# Designing a minibinder for YncA

The target is the L-amino acid N-acyltransferase YncA from Intrasporangiaceae.

Target sequence: MPQPEQQQVLVRDATSADGEAVADVFLAARHTAMPWLWSPRTEEEVRWWFGGLPERTDGRVLVAERDGAVVGFAEVLPGELNHLYVDPQAQGGGVGTALFSRATELEPEGFELWTFQRNARARAFYEARGCREVYETDGADNEEREPDVRIAWAPA

Starting minibinder sequence: GKEEMRRLFAMVRVFRATLRRIKREKGRVTDEDFDRAFEDLERAVRENEPPEIAELFLSIAKGKFKRRLRFFN

Backbone model:
């Protein structure tokens, strides 16, 4: 019962044309994964910020495509995985793994990232891929004021 | 739009290059070093963008870039 080729995840560098899709993924993923999260930003401000991410990044912005649609993105900076988000409708299909694997290829010496402590799905995702939680915060330094955790990945 | 982001991005690259230079020369970027470099970015953005765009960008950027400093060093 094969449909694997048409459901393959293609990971590529973002272009400026991807900005709207990146913002769509961010908003959908956050709302679904973290409905409890207070946001100090309007949707319009978020779309402005993430819509410009491909132009603004000092590293690599990757998008994941499936069936011609952008269904995930990541921002990889030197030593840091700054963003990784997957469209809720595409979860469970290997998109997050594909993006994470490319981050390990781009930063083979290791990287760190933030995730919110209450985001159990994200913490489990990173743990399953060999990441280690390093320390927790009370959230005072992030704009949501939500406790987060620093997570590290290093090669075996 | 896209041209606006390209202009902002050019200014951010100058800011980040300054931080990399400081780290290369001193081994780490202090909070004072960051603040001084960020003041130059603030001035550049305010001089080159409409006020509402400049203030929106700067309100988001300082916290996000400062958090990355802890791991840049």
């Amino acid at each position: 019962m094969p449909q694997p080729e048409q459901q393959q995840v293609l990971v590529r560098d973002a272009t400026s044309a991807d900005g709207e899709a990146v913002a769509d993924v961010f908003l959908a993923a956050r709302h679904t994964a973290m409905p409890w999260l207070w946001s100090p930003r309007t949707e319009e401000e978020v779309r402005w910020w993430f819509g410009g991410l491909p132009e603004r990044t000092d590293g690599r912005v990757l998008v994941a495509e499936r069936d011609g649609a952008v269904v995930g993105f990541a921002e990889v900076l030197p030593g840091e995985l700054n963003h990784l988000y997957v469209d809720p409708q595409a979860q469970g299909g290997g998109v997050g793994t594909a993006l994470f694997s490319r981050a390990t290829e781009l930063e083979p010496e290791g990287f760190e990232l933030w995730t919110f402590q209450r985001n159990a799905r994200a913490r489990a995702f990173y743990e399953a891929r060999g990441c280690r939680e390093v320390y927790e915060t009370d959230g005072a330094d992030n704009e949501e004021r939500e406790p987060d955790v620093r997570i590290a990945w290093a090669p075996a | 739009g896209k041209e606006e982001m390209r202009r902002l991005f050019a200014m951010v690259r100058v800011f980040r290059a300054t931080l990399r230079r400081i780290k290369r020369e001193k081994g780490r970027v202090t909070d004072e070093d960051f603040d001084r470099a960020f003041e130059d970015l603030e001035r550049a953005v305010r001089e080159n963008e409409p006020p509402e765009i400049a203030e929106l960008f700067l309100s988001i950027a300082k916290g996000k870039f400062k958090r990355r400093l802890r791991f840049f060093n």

All structures and binding outcomes here are computational predictions, not measurements.

## Round 1: Glu4 to Ser and Ile60 to Val

What happens when binder Glu4, in helix 1, shrinks to Ser and Ile60, in helix 3, shrinks to Val?

Result: Predicted binding is far weaker, so the starting design stays. Glu4 hydrogen-bonds to target Trp48, and Ile60 rests against target Arg41 and Trp49. Shorter side chains may not reach these partners, but the variant cannot be placed reliably, and either change could be responsible.

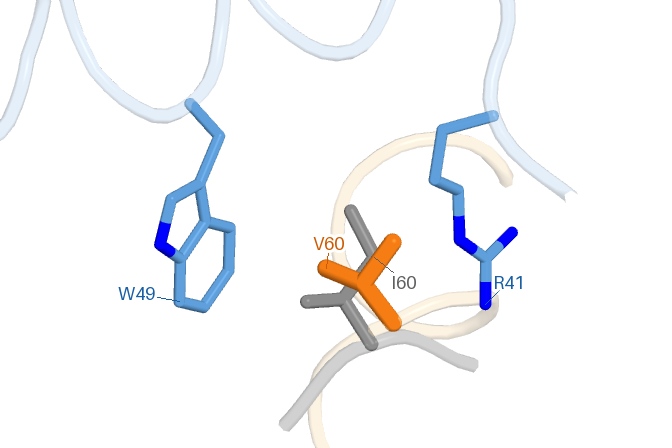
Ile60 to Val near target Arg41 and Trp49, with the old side chain gray, the new one orange and target residues blue. The close-ups each come from a single predicted structure, whose polar contacts are dashed; the text counts only contacts that most of the models share.

## Round 2: Arg70 to Gln and Phe71 to Gln

How do two glutamines fare at the end of binder helix 3?

Result: The variant is a poorer predicted binder and is dropped. Arg70 has no lasting partner, and Gln70 only grazes target Tyr135. Phe71 lies against target Glu112 and Arg150, whereas Gln71 keeps only Arg150. Binder Glu4 also loses its hydrogen bond. Reduced packing may contribute, though the changes are not separated.

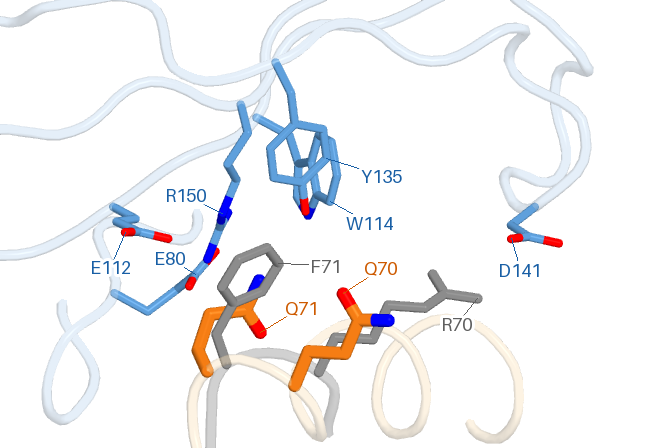
Arg70 to Gln and Phe71 to Gln near target Glu112, Tyr135 and Arg150.

## Round 3: Arg13 to Lys and Phe71 to Met

What about Lys for Arg13 in binder helix 1, together with Met for Phe71?

Result: Predicted binding is about the same, and neither change is kept. Neither Arg13 nor Lys13 engages the target consistently. Met71 retains target Glu112 and trades Arg150 for Gly79, while binder Phe9 loses touch with target Glu55. Position 71 apparently does not require a ring.

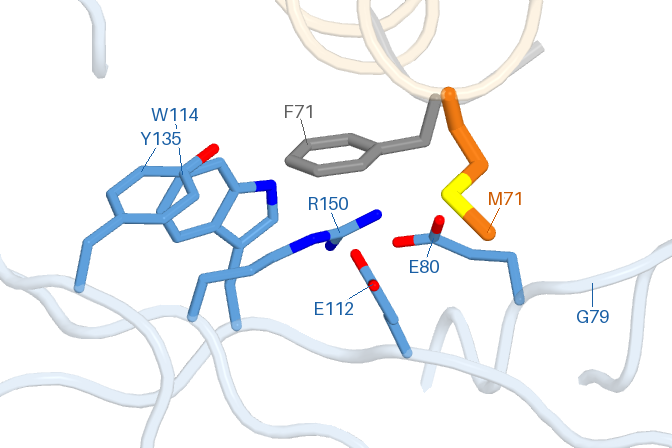
Phe71 to Met near target Gly79, Glu112 and Arg150.

## Round 4: Phe57 to Ile

What does replacing Phe57 with Ile do in binder helix 3?

Result: The change is predicted to destabilize the complex severely and is discarded. Phe57 nestles against Trp48 and Trp49 on a target helix; with Ile, no dependable pose emerges. Ile is hydrophobic too, but its short, branched shape probably cannot replace a broad ring against tryptophans.

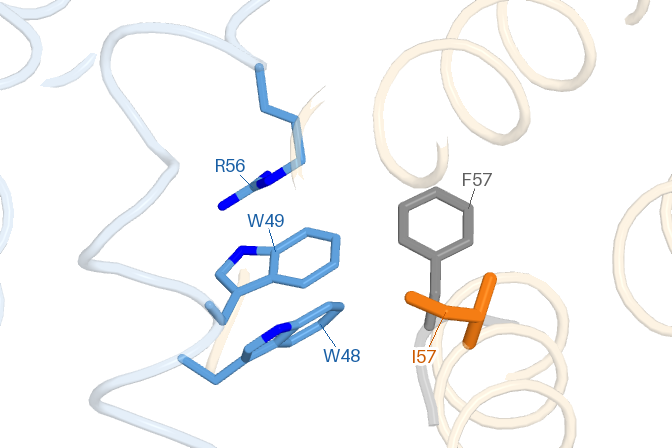
Phe57 to Ile near target Trp48 and Trp49.

## Round 5: Arg68 to Glu

How does reversing the charge of Arg68, in binder helix 3, affect binding?

Result: It is predicted to weaken binding greatly, so Arg68 stays. Arg68 leans on target Leu77 and forms a salt bridge with Glu80, both on strands. The variant's placement is uncertain, but Glu68 would plausibly turn that attraction into repulsion.

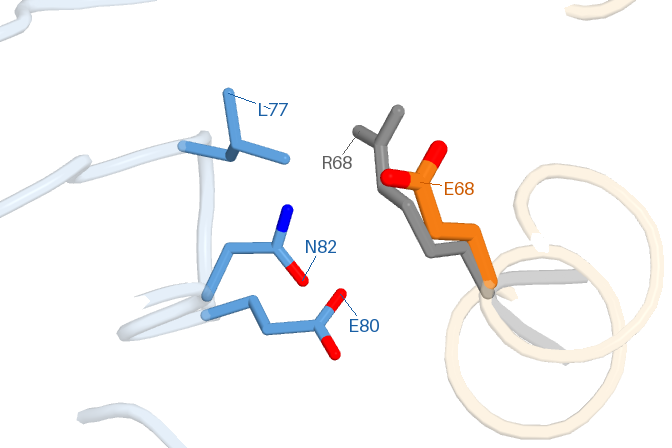
Arg68 to Glu, overlaid on the earlier design's pose, near target Leu77 and Glu80.

## Round 6: Arg67 to Val and Arg68 to Leu

What if the neighboring binder residues Arg67 and Arg68 become Val and Leu?

Result: This is a much poorer predicted binder, and it is set aside. Arg67 lies against target Trp114 and pairs with Asp148, while Arg68 pairs with target Glu80. Hydrophobic side chains can make neither salt bridge, which may explain why the variant finds no reliable pose.

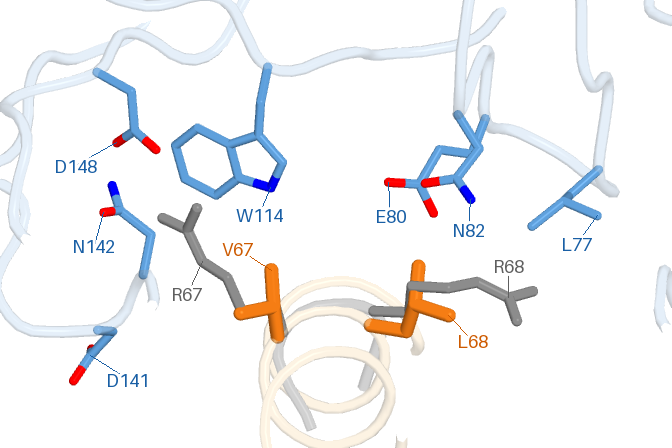
Arg67 to Val and Arg68 to Leu, overlaid on the earlier design's pose, near target Glu80, Trp114 and Asp148.

## Round 7: Phe57 to Lys

How does the binder respond to a positively charged Lys at position 57?

Result: Predicted binding is much weaker, and Phe57 remains. The variant has no trustworthy pose. Lysine can interact favorably with aromatic rings, but here it probably covers target Trp48 and Trp49 less well than Phe, and its charge would be costly to bury.

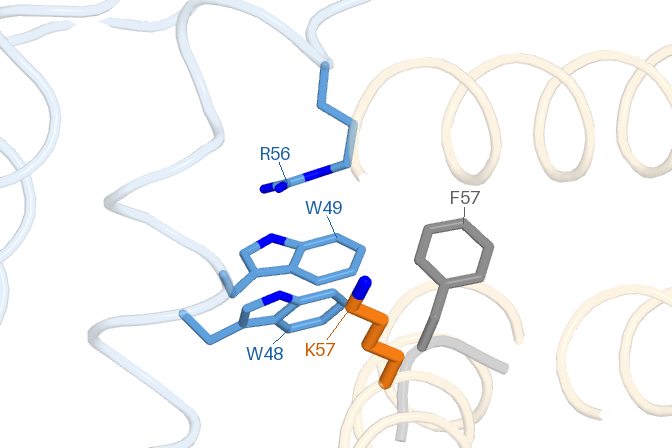
Phe57 to Lys near target Trp48 and Trp49.

## Round 8: Phe57 to Met

And what of the flexible, uncharged Met at binder position 57?

Result: Met is predicted to destabilize the complex greatly and is not kept. Again the binder cannot be placed with confidence. Since branched, charged and flexible replacements all fare badly, the likely requirement beside target Trp48 and Trp49 is a flat aromatic surface.

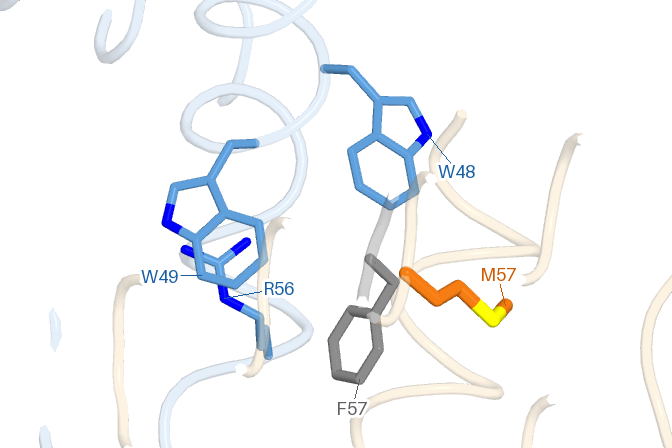
Phe57 to Met, overlaid on the earlier design's pose, near target Trp48 and Trp49.

## Round 9: Ile60 to Phe

What follows from exchanging Ile60 for Phe in binder helix 3?

Result: The variant is a far better predicted binder and becomes the best design so far. Phe60 keeps the contacts Ile makes with target Arg41 and Trp49 and extends to Glu45 and Trp48. The larger ring probably fills the space between the tryptophans and those long charged side chains more completely.

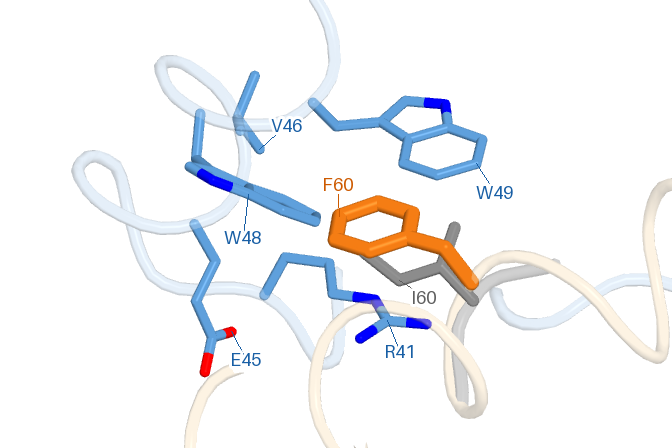
Ile60 to Phe near target Arg41, Glu45, Trp48 and Trp49.

## Round 10: Arg13 to Lys

With Phe60 in place, what does changing binder Arg13 to Lys do on its own?

Result: Predicted binding is essentially unchanged, so Arg13 stays. Arg13 only brushes target Glu55, and Lys13 has no regular partner. This position appears too peripheral for the choice between positive side chains to matter.

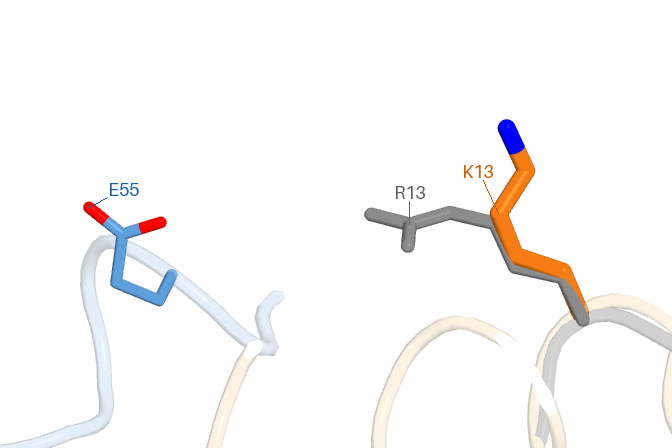
Arg13 to Lys near target Glu55.

## Round 11: Arg68 to Leu

What happens when binder Arg68 becomes Leu while Arg67 is left alone?

Result: The change is predicted to weaken binding sharply and is dropped. Leu68 touches target Glu80 but loses both the salt bridge and the contact with Leu77. Binder Phe60 also slips away from target Trp48, although binder Lys2 gains a hydrogen bond to target Ser16. In this design, Arg68 seems to help seat helix 3.

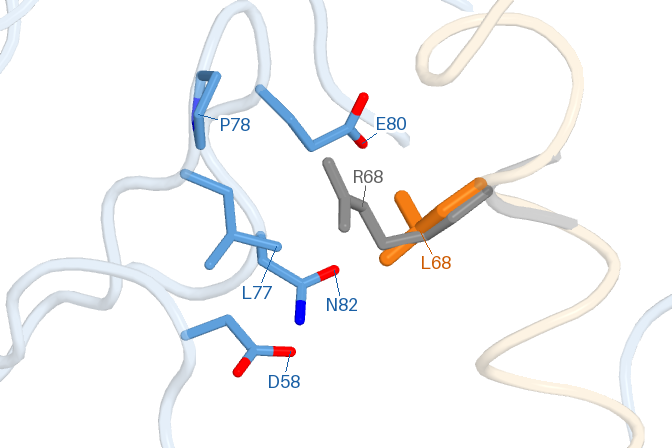
Arg68 to Leu near target Leu77 and Glu80.

## Round 12: Phe71 to Glu

How does a negatively charged Glu fare in place of binder Phe71?

Result: Predicted binding is neither stronger nor weaker, and Phe71 is retained. Glu71 preserves the contact with target Arg150 and adds a salt bridge to it, but sits close to the negative target residues Glu80 and Glu112. Binder Met5 also gains contact with target Trp49. Attraction and repulsion may roughly cancel.

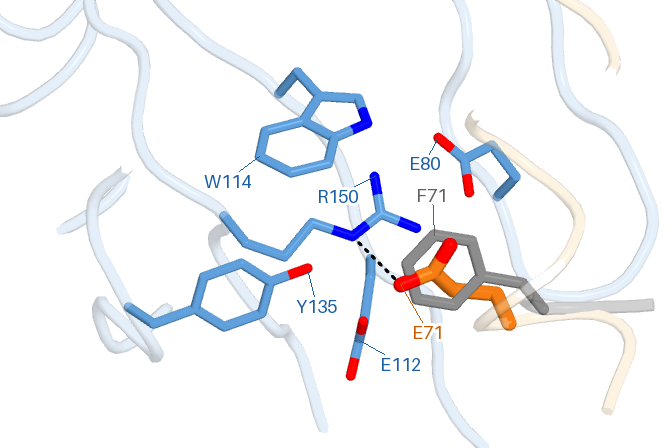
Phe71 to Glu near target Glu80, Glu112 and Arg150.

## Round 13: Phe9 to Tyr and Ala10 to Pro

What comes of changing Phe9 to Tyr and Ala10 to Pro in binder helix 1?

Result: The pair is predicted to stabilize the complex, giving a new best design so far. Tyr9 rests on target Arg56, as Phe does, and adds a hydrogen bond to the backbone of Thr57. Neither Ala10 nor Pro10 holds a target contact.

Nearby, binder Gly1 gains a backbone hydrogen bond with target Trp48, binder Glu4 loses its bond to that residue, and binder Met5 reaches target Trp49. Helix 1 may be settling differently, but this round cannot credit either change alone.

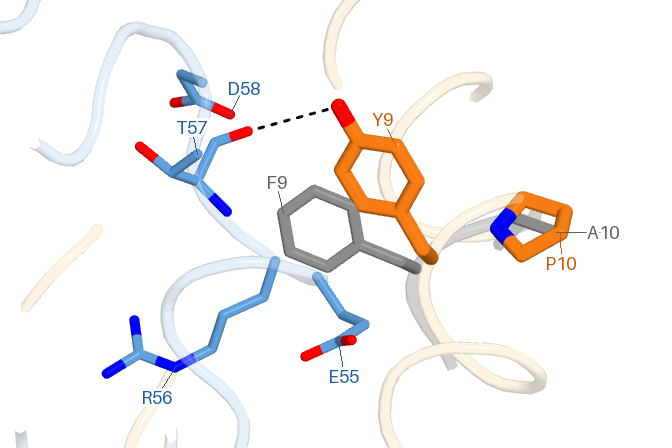
Phe9 to Tyr and Ala10 to Pro near target Arg56 and Thr57.

## Round 14: Arg13 to Lys and Arg67 to Lys

What if binder Arg13 and Arg67 both become Lys?

Result: The variant is a comparable predicted binder and is not adopted. Position 13 stays clear of the target. Lys67 loses contact with target Asp141 but preserves the packing against Trp114 and the salt bridge to Asp148. Either long, positive side chain seems to serve here.

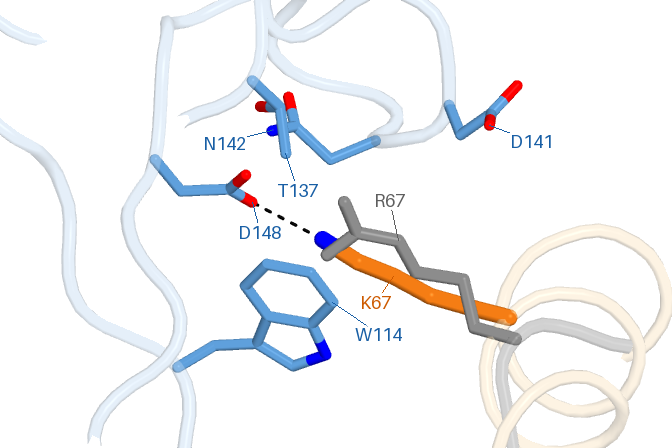
Arg67 to Lys near target Trp114, Asp141 and Asp148.

## Round 15: Tyr9 to Phe

What happens if binder Tyr9 returns to Phe while Pro10 remains?

Result: Predicted binding holds about level, and Tyr9 stays. Phe9 still lies against target Arg56 but lacks the hydrogen bond to Thr57, so that bond seems to add little. This points to Pro10 as the likelier source of the gain in round 13. Proline can bend a helix, but its own contacts offer no explanation.

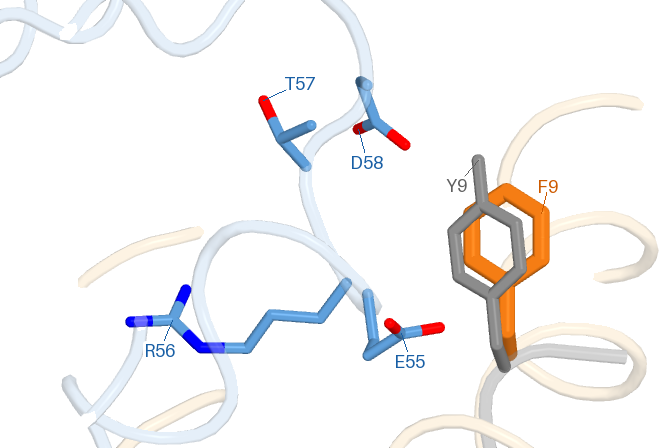
Tyr9 to Phe near target Arg56 and Thr57.

## Round 16: Gly63 to Ala and Arg68 to Leu

How does Arg68 to Leu fare alongside Gly63 to Ala in binder helix 3?

Result: Predicted binding is little changed, and neither change is carried forward. Leu68 merely touches target Glu80, giving up the contact with Leu77 and the salt bridges Arg68 now makes with Asp58 and Glu80. However, Ala63 reaches target Glu143, where Gly has no partner, and binder Lys64 forms a salt bridge with Glu143.

These gains may offset the loss. Helix 1 also differs from that in round 11, so Ala63 cannot take sole credit.

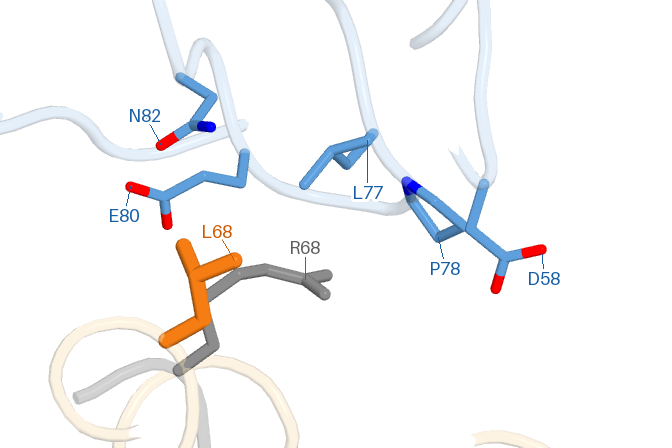
Arg68 to Leu near target Asp58, Leu77 and Glu80.

## Round 17: Ala61 to Phe

What does another ring do in binder helix 3, with Phe replacing Ala61?

Result: The change is predicted to weaken binding, so Ala61 remains. Phe61, like Ala, only skims target Trp49, and binder Lys64 loses its contact with that tryptophan. The extra bulk may disturb its neighbors without adding useful packing.

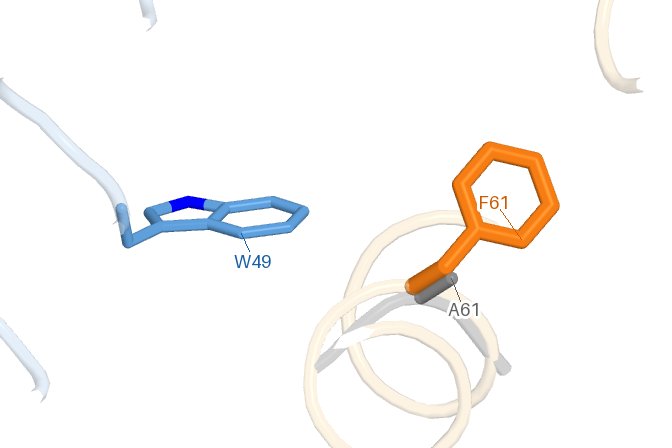
Ala61 to Phe near target Trp49.

## Round 18: Lys2 to Arg and Phe60 to Leu

What is the effect of Arg for binder Lys2, in helix 1, combined with Leu for Phe60?

Result: The variant is a poorer predicted binder and is dropped. Arg2 keeps the contact with target Glu55 and adds packing and a backbone hydrogen bond at Ser16. Leu60 retains target Arg41, Trp48 and Trp49 but misses Glu45. A cost from the smaller side chain would fit rounds 1 and 9, though it is not isolated here.

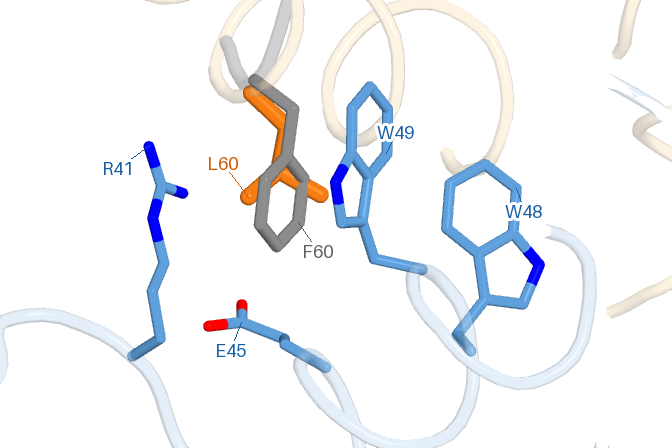
Phe60 to Leu near target Arg41, Glu45, Trp48 and Trp49.

## The final design

The best design overall comes from round 13 and carries Phe9 to Tyr, Ala10 to Pro and Ile60 to Phe. It is a far better predicted binder than the starting design, with a confidently modelled interface.

Final sequence: GKEEMRRLYPMVRVFRATLRRIKREKGRVTDEDFDRAFEDLERAVRENEPPEIAELFLSFAKGKFKRRLRFFN

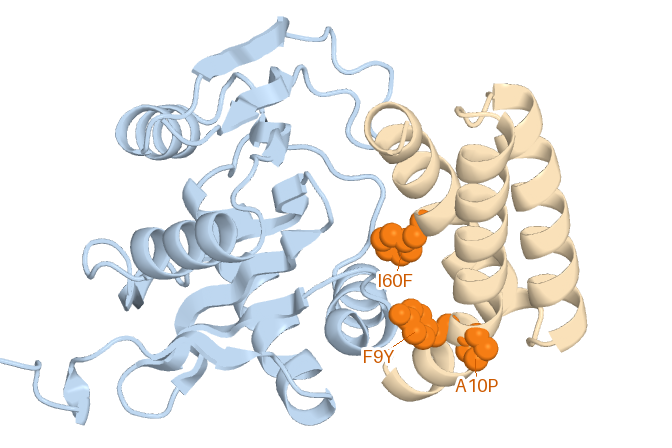
The whole final complex, with the target pale blue, the binder pale orange and the side chains that differ from the start shown as orange spheres.

## What this target wants from a binder

The predictions favor aromatic rings against target Trp48 and Trp49. Binder Phe57 and Phe60 supply them, flanked by Met5 and Leu56, and Phe60 also reaches target Arg41 and Glu45.

They also favor positive side chains facing the target's acidic residues: Arg or Lys at binder position 67 for Asp148 and neighboring Trp114, and Arg at 68 for Glu80 and Asp58. Binder Arg6 and Arg16 pair with target Glu55 and Asp58, though neither is varied here.

In binder helix 1, Phe or Tyr at position 9 suits target Arg56, and Pro10 appears to help indirectly. Positions 13 and 71 allow some freedom.

The predictions argue against nonaromatic residues at binder position 57, smaller side chains at 60, Phe at 61 and a negative charge at 68. Leu at 68 is tolerated only in a variant that gains contacts with target Glu143.